# Nanobody substitutions against Mb3439c

The target is the HTH-type transcriptional regulator Mb3439c from Mycobacterium bovis.

Target sequence: MTTRPATDRRKMPTGREEVAAAILQAATDLFAERGPAATSIRDIAARSKVNHGLVFRHFGTKDQLVGAVLDHLGTKLTRLLHSEAPADIIERALDRHGRVLARALLDGYPVGQLQQRFPNVAELLDAVRPRYDSDLGARLAVAHALALQFGWRLFAPMLRSATGIDELTGDELRLSVNDAVARILEPH

Starting nanobody, numbered sequentially along the chain: QLQLVESGGGLVQAGGSMRLSCAASRNTVILNMGWHRQAPGKQRELVAKIDYGDSTYADSVKGRFTISRDNTKNTVYLQMNSLKVEDTAVYYCAARFYYGYSTYWGQGTQVTVSS

All structures and outcomes here are computed predictions, untested by experiment.

## Step 1: D51N and Y99H

For binding the target, D51N with Y99H is predicted to make the binder superior to the starting design. In CDR2, Asn51 keeps the hydrogen bond to target His82 but loses the packing. In CDR3, His99 holds target Asn178 and Ala182 while releasing Val181. Binder Val29 gains packing against target Arg131, though these small changes hardly explain the gain. This design becomes the template for further substitutions.

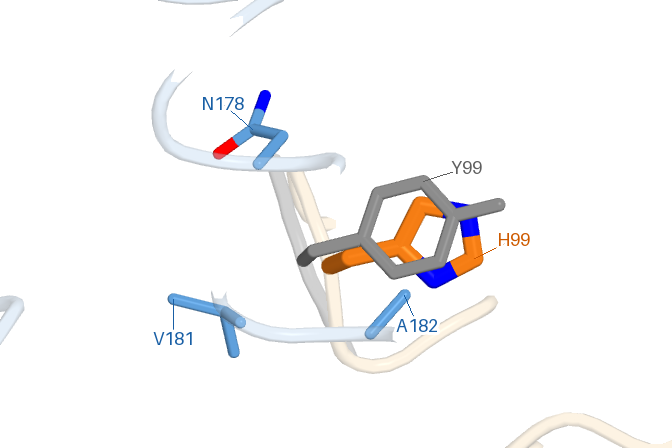
Y99H, with the old side chain gray, the new one orange, and target Asn178, Val181 and Ala182 blue. These views use one predicted model apiece and draw its polar contacts as dashes; the description keeps to bonds found in a majority of the models.

## Step 2: T28Y and S102R

If T28Y and S102R are made, the binder is expected to bind about equally well. In CDR1, the backbone hydrogen bond to target Arg131 passes from position 28 to Arg26, and CDR3's Arg102 only grazes target Ala87, as serine did. Neither larger side chain finds a firm partner, and the template stays.

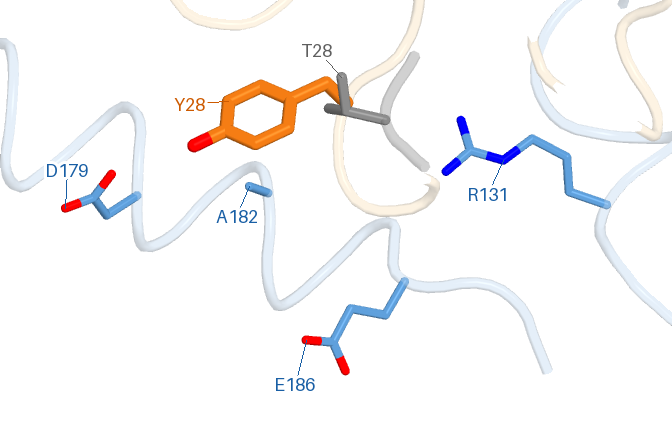
T28Y beside target Arg131, Asp179, Ala182 and Glu186.

## Step 3: L31F and G100T

With L31F and G100T, the modelled complex seems more loosely bound. Both positions gain contact, Phe31 with target His82 and Glu123, and Thr100 with target Asn178. However, the pose shifts, and binder Arg96 loses its hydrogen bonds to the target backbone at Ser83 and Ala85. That may outweigh the added packing, and the pair is dropped.

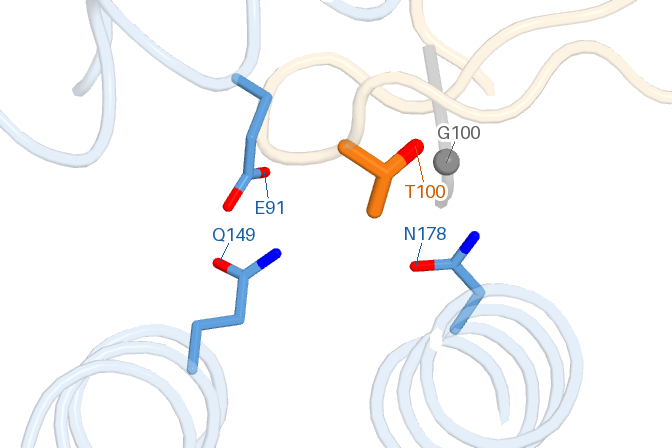
G100T near target Glu91, Gln149 and Asn178.

## Step 4: N51R and Y98F

In predicted binding, N51R with Y98F is on par with the template. Arg51 adds a salt bridge to target Glu123. Meanwhile the binder moves, and Phe98 leaves the target's largely hydrophobic patch of Leu124, Gln149, Val181 and Leu185 for Glu123 and Ala127. Gain and loss plausibly cancel, and neither substitution is kept.

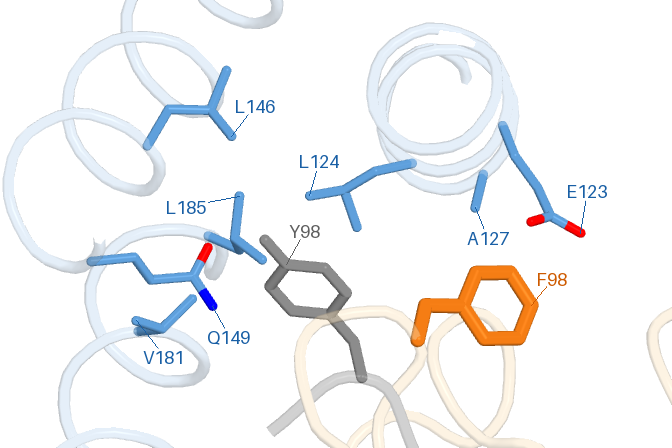
Y98F among target Glu123, Leu124, Ala127 and Gln149.

## Step 5: T28Y and Y98F

Given T28Y and Y98F, the binder is predicted to bind about as well. Tyr28 adds a hydrogen bond to target Asp179. Phe98 loses tyrosine's hydrogen bond to target Gln149 but stays in the patch and adds Leu146, suggesting that the hydroxyl is dispensable. The template is unchanged.

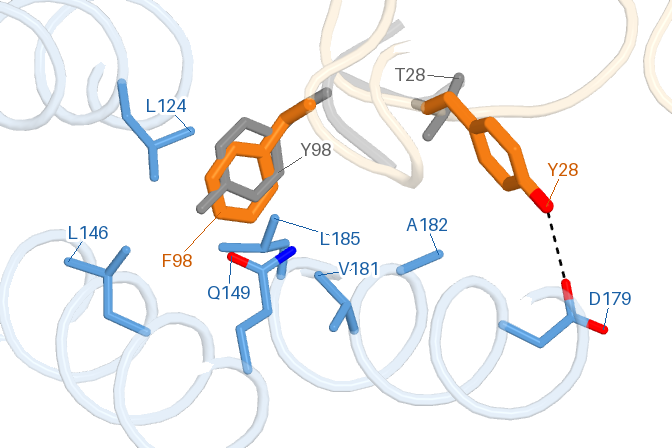
Y98F and T28Y with target Leu146, Gln149, Asp179 and Ala182.

## Step 6: N51H and Y52I

With N51H and Y52I, the predicted complex looks looser. His51 hydrogen-bonds to the backbone of target His82, but Ile52 only brushes target Ala127, where tyrosine packed. Binder Asn32 and Lys49 also lose hydrogen bonds to the target backbone at Leu81 and His82, a possible cause of the decline. Both substitutions are discarded.

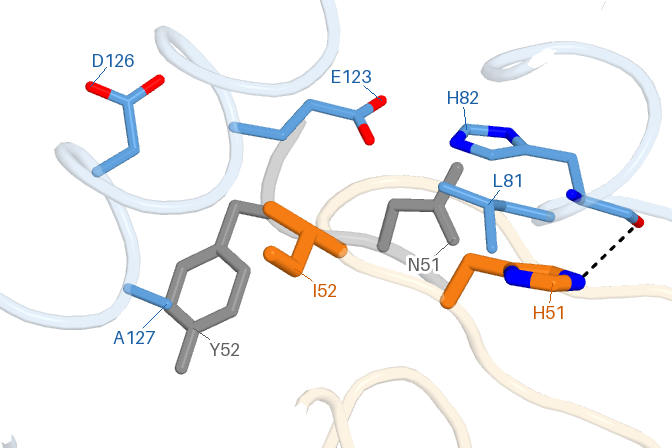
N51H and Y52I near target His82, Glu123 and Ala127.

## Step 7: Y52V and Y98F

Y52V with Y98F leaves computed binding level with the template, which stays. The smaller Val52 trades target Ala127 for Glu123 and Asp126, while Phe98 again sits in the hydrophobic patch. Contacts appear to be redistributed without net benefit.

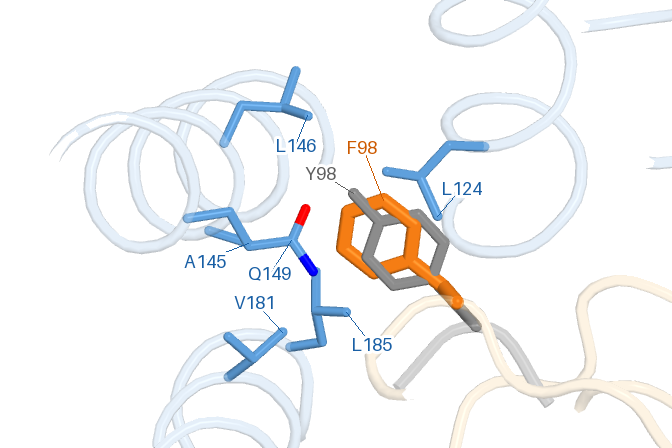
Y98F against target Leu124, Leu146, Gln149 and Val181.

## Step 8: N27E, Y98T, H99Y and Y101W

If N27E, Y98T, H99Y and Y101W are made, the binder is expected to bind far worse. No reliable pose emerges, so only the old contacts offer clues. Asn27 hydrogen-bonded to target Arg131, Tyr98 filled the hydrophobic patch, and Tyr101 lay against target Leu81, Ile90 and Leu94. Disturbing all three may be too much, and the set is rejected.

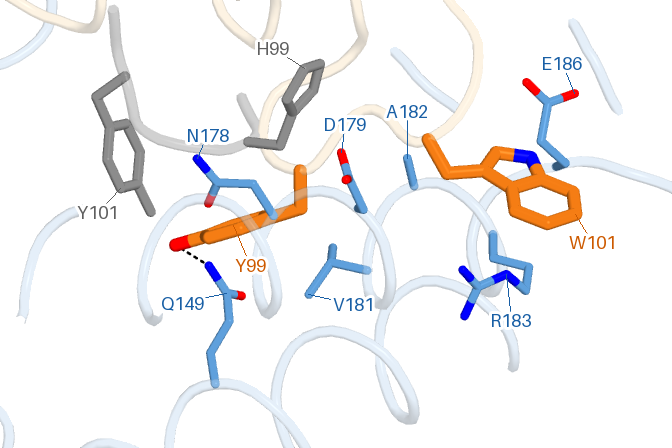
H99Y and Y101W with target Asn178, Val181 and Ala182.

## Step 9: Y98F and G100D

With Y98F and G100D, the modelled complex seems just as tightly bound. Phe98 retains the patch, and Asp100 packs against target Asn178, which glycine scarcely reached. Hydrogen bonds lost by binder Lys49 and Asn51 may offset that addition. The template stands.

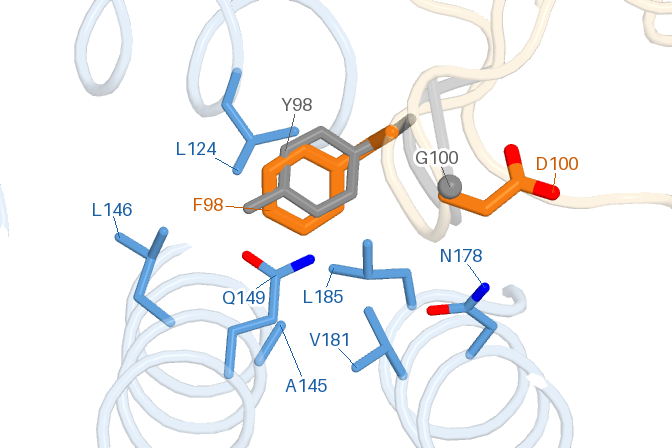
Y98F and G100D beside target Leu124, Gln149 and Asn178.

## Step 10: D54G and Y98F

For binding, D54G with Y98F is predicted to be inferior to the template. Position 54 in CDR2 has no stable target contact before or after, and Phe98 packs as in step 9, with the same hydrogen bonds lost elsewhere. The contacts do not explain the difference, and the pair is dropped.

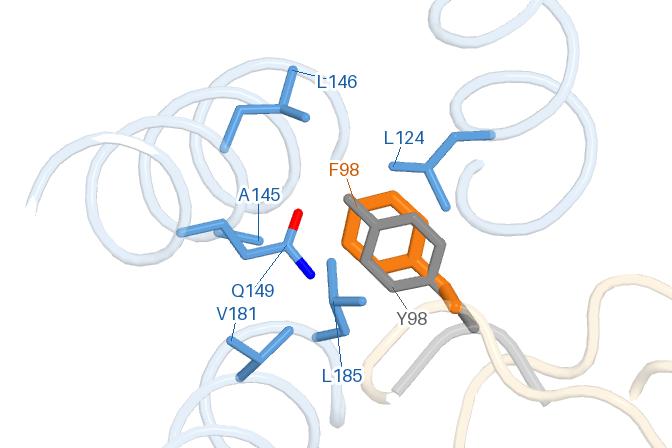
Y98F surrounded by target Leu124, Leu146, Val181 and Leu185.

## Step 11: V29E and Y98W

Once V29E and Y98W are made, predicted binding is far worse, with no dependable pose. Val29 packed against target Arg131 and Leu185, and Tyr98 shared that leucine. A charge beside this nonpolar surface could be costly, or tryptophan could be too bulky. Neither is carried forward.

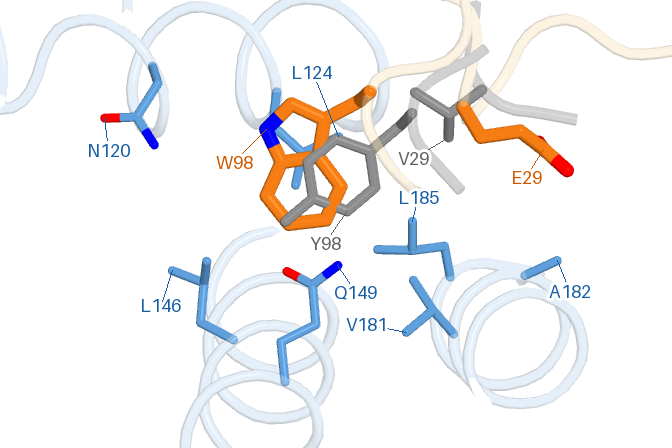
Y98W and V29E with target Leu124, Gln149 and Leu185.

## Step 12: Y52V and G100D

With Y52V and G100D, the modelled complex seems slightly more tightly bound. Val52 moves from target Ala127 to Asp126, and Asp100 meets target Asn178. Binder Val29 and His99 add packing against target Val128 and Val181, respectively, which may supply the small gain. This becomes the template.

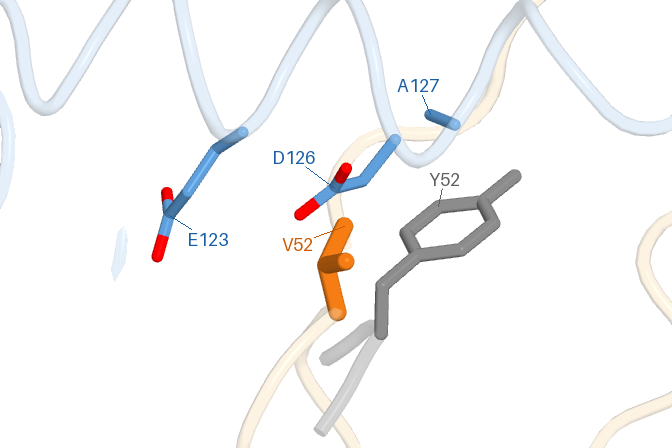
Y52V beside target Glu123, Asp126 and Ala127.

## Step 13: L31F, G53R, D54G and Y101S

Together, L31F, G53R, D54G and Y101S make predicted binding superior to the template's. Where glycine had no steady partner, Arg53 packs against target Glu123 and forms a salt bridge with Asp126, suiting this acidic stretch of helix. Ser101 gives up much of tyrosine's packing but hydrogen-bonds to target Glu91. Phe31 and Gly54 make no lasting contact.

The binder also repositions, leaving Tyr98 against target Glu123 and Leu124, and His99 against target Leu94 and Asn120. No single substitution can be credited, and all four enter the template.

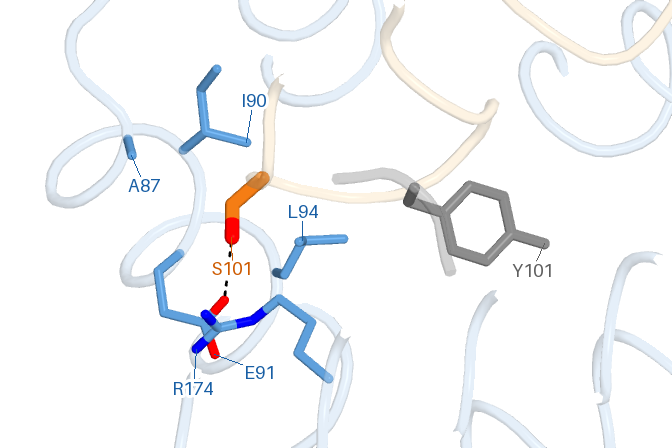
Y101S near target Ile90 and Glu91, with the old binder laid onto the new pose.

## Step 14: H99F and S101Y

If H99F and S101Y are made, the binder is expected to bind worse. Phe99 enters the hydrophobic patch, losing the backbone hydrogen bond to target Gln149. Tyr101 regains target Leu81 and Leu94 but forfeits the bond to Glu91. As the pose changes, binder Ile30 leaves target Ala182 and Leu185, so the new packing may cost more than it supplies. The template stays.

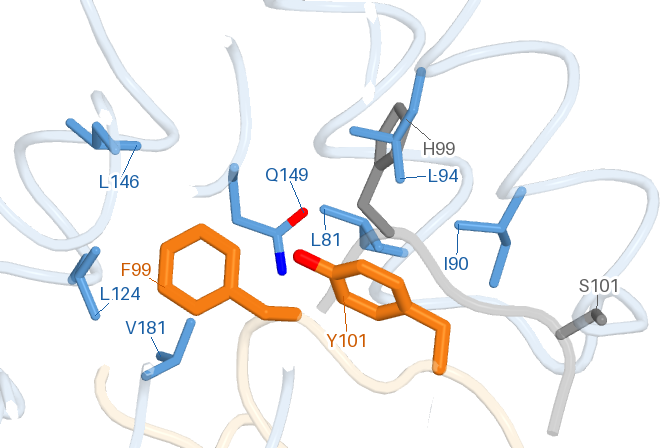
H99F and S101Y with target Ile90, Leu124 and Gln149, the old binder overlaid on the new pose.

## Step 15: T28Y and S102R

With T28Y and S102R on this template, the predicted complex seems about as tight. Position 28, previously free, gains a backbone hydrogen bond to target Arg131 and packing against Ala182, while Arg102 makes only glancing contact. The binder shifts and its Arg26 swaps a salt bridge with target Asp179 for one with Glu186. This apparently even trade is not kept.

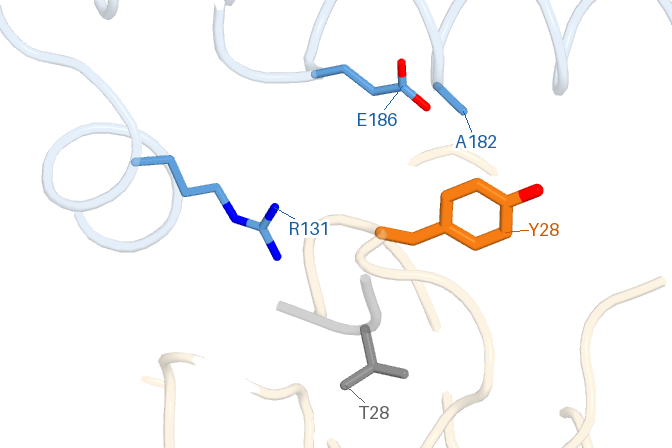
T28Y near target Arg131, Ala182 and Glu186.

## Step 16: Y98F and S102R

In computed binding, Y98F with S102R is on par with the template, which is retained. Phe98 reaches further into the hydrophobic patch. Arg102 forms a salt bridge with target Asp171 but sits close to the target's like-charged Arg174. Binder Arg53 also loses its salt bridge, which may help cancel the gains.

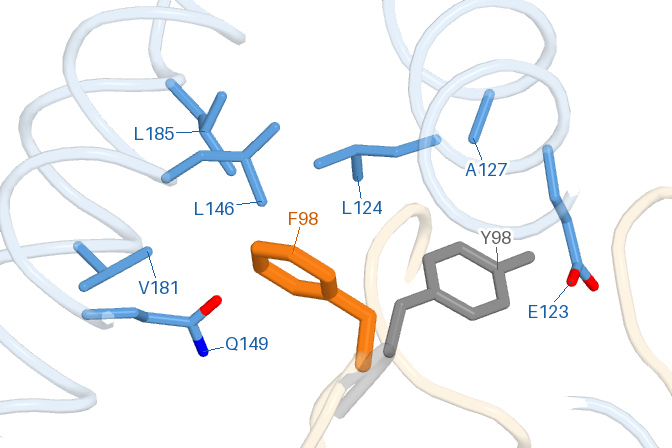
Y98F among target Glu123, Leu124, Leu146 and Gln149.

## Step 17: R26T, R96M, Y98M and D100W

Given R26T, R96M, Y98M and D100W, the binder is predicted to bind far worse and cannot be placed reliably. The old side chains supplied, respectively, a salt bridge to target Asp179, hydrogen bonds to the target backbone, aromatic packing, and a hydrogen bond to target Asn178. Their combined loss is a plausible cause, and the set is discarded.

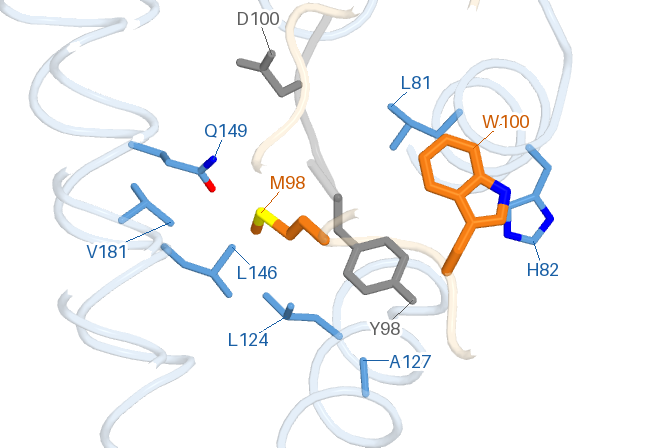
Y98M and D100W with target Leu81, Leu124 and Gln149.

## Step 18: N32S, Y98F, H99F and S102R

With N32S, Y98F, H99F and S102R, the modelled complex seems about as tightly bound. In a shifted pose, Ser32 loses asparagine's faint contacts, Phe98 adds target Ala127, and Phe99 occupies the hydrophobic patch at the expense of its backbone hydrogen bond. Arg102 again meets both target Asp171 and Arg174. The exchanges appear to balance, so the template stays.

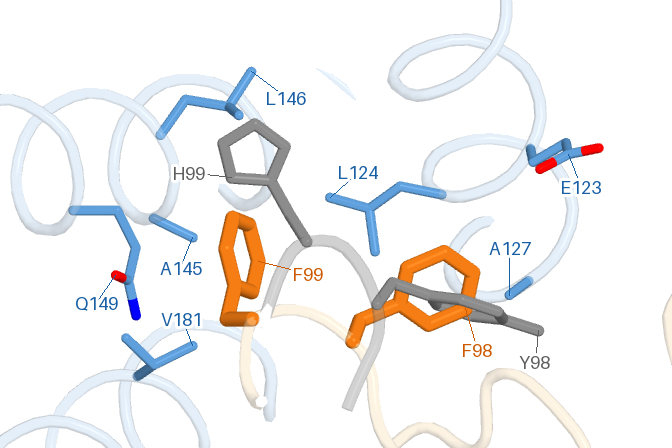
H99F and Y98F against target Leu124, Ala127, Leu146 and Val181.

## What this target wants from a binder

The best design comes from step 13 and carries L31F, D51N, Y52V, G53R, D54G, Y99H, G100D and Y101S. It is predicted to bind far better than the start, with moderate confidence in the interface.

Final sequence: QLQLVESGGGLVQAGGSMRLSCAASRNTVIFNMGWHRQAPGKQRELVAKINVRGSTYADSVKGRFTISRDNTKNTVYLQMNSLKVEDTAVYYCAARFYHDSSTYWGQGTQVTVSS

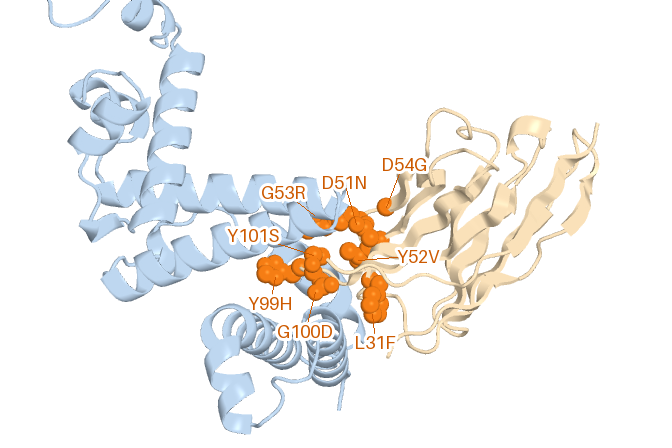
The final complex, with the target pale blue, the binder pale orange and substituted side chains as orange spheres.

The predictions favor nonpolar cover for target Leu124, Val181 and Leu185, supplied here by binder Ile30, Phe97 and Tyr98. Phenylalanine is usually tolerated at position 98, whereas threonine, tryptophan and methionine appear only in combinations that fare far worse.

Around that core, they favor polar complementarity: binder Arg26 and Arg53 opposite target Asp179 and Asp126, binder Lys49 and Arg96 along the target backbone from Leu81 to Ser83, and the binder's short Asp100 and Ser101 hydrogen-bonding to target Asn178 and Glu91.

They discourage stripping several of these anchors at once, adding bulk that displaces existing contacts, and possibly placing a charge at binder position 29. Because the substitutions always come in groups, each single-position preference remains an inference.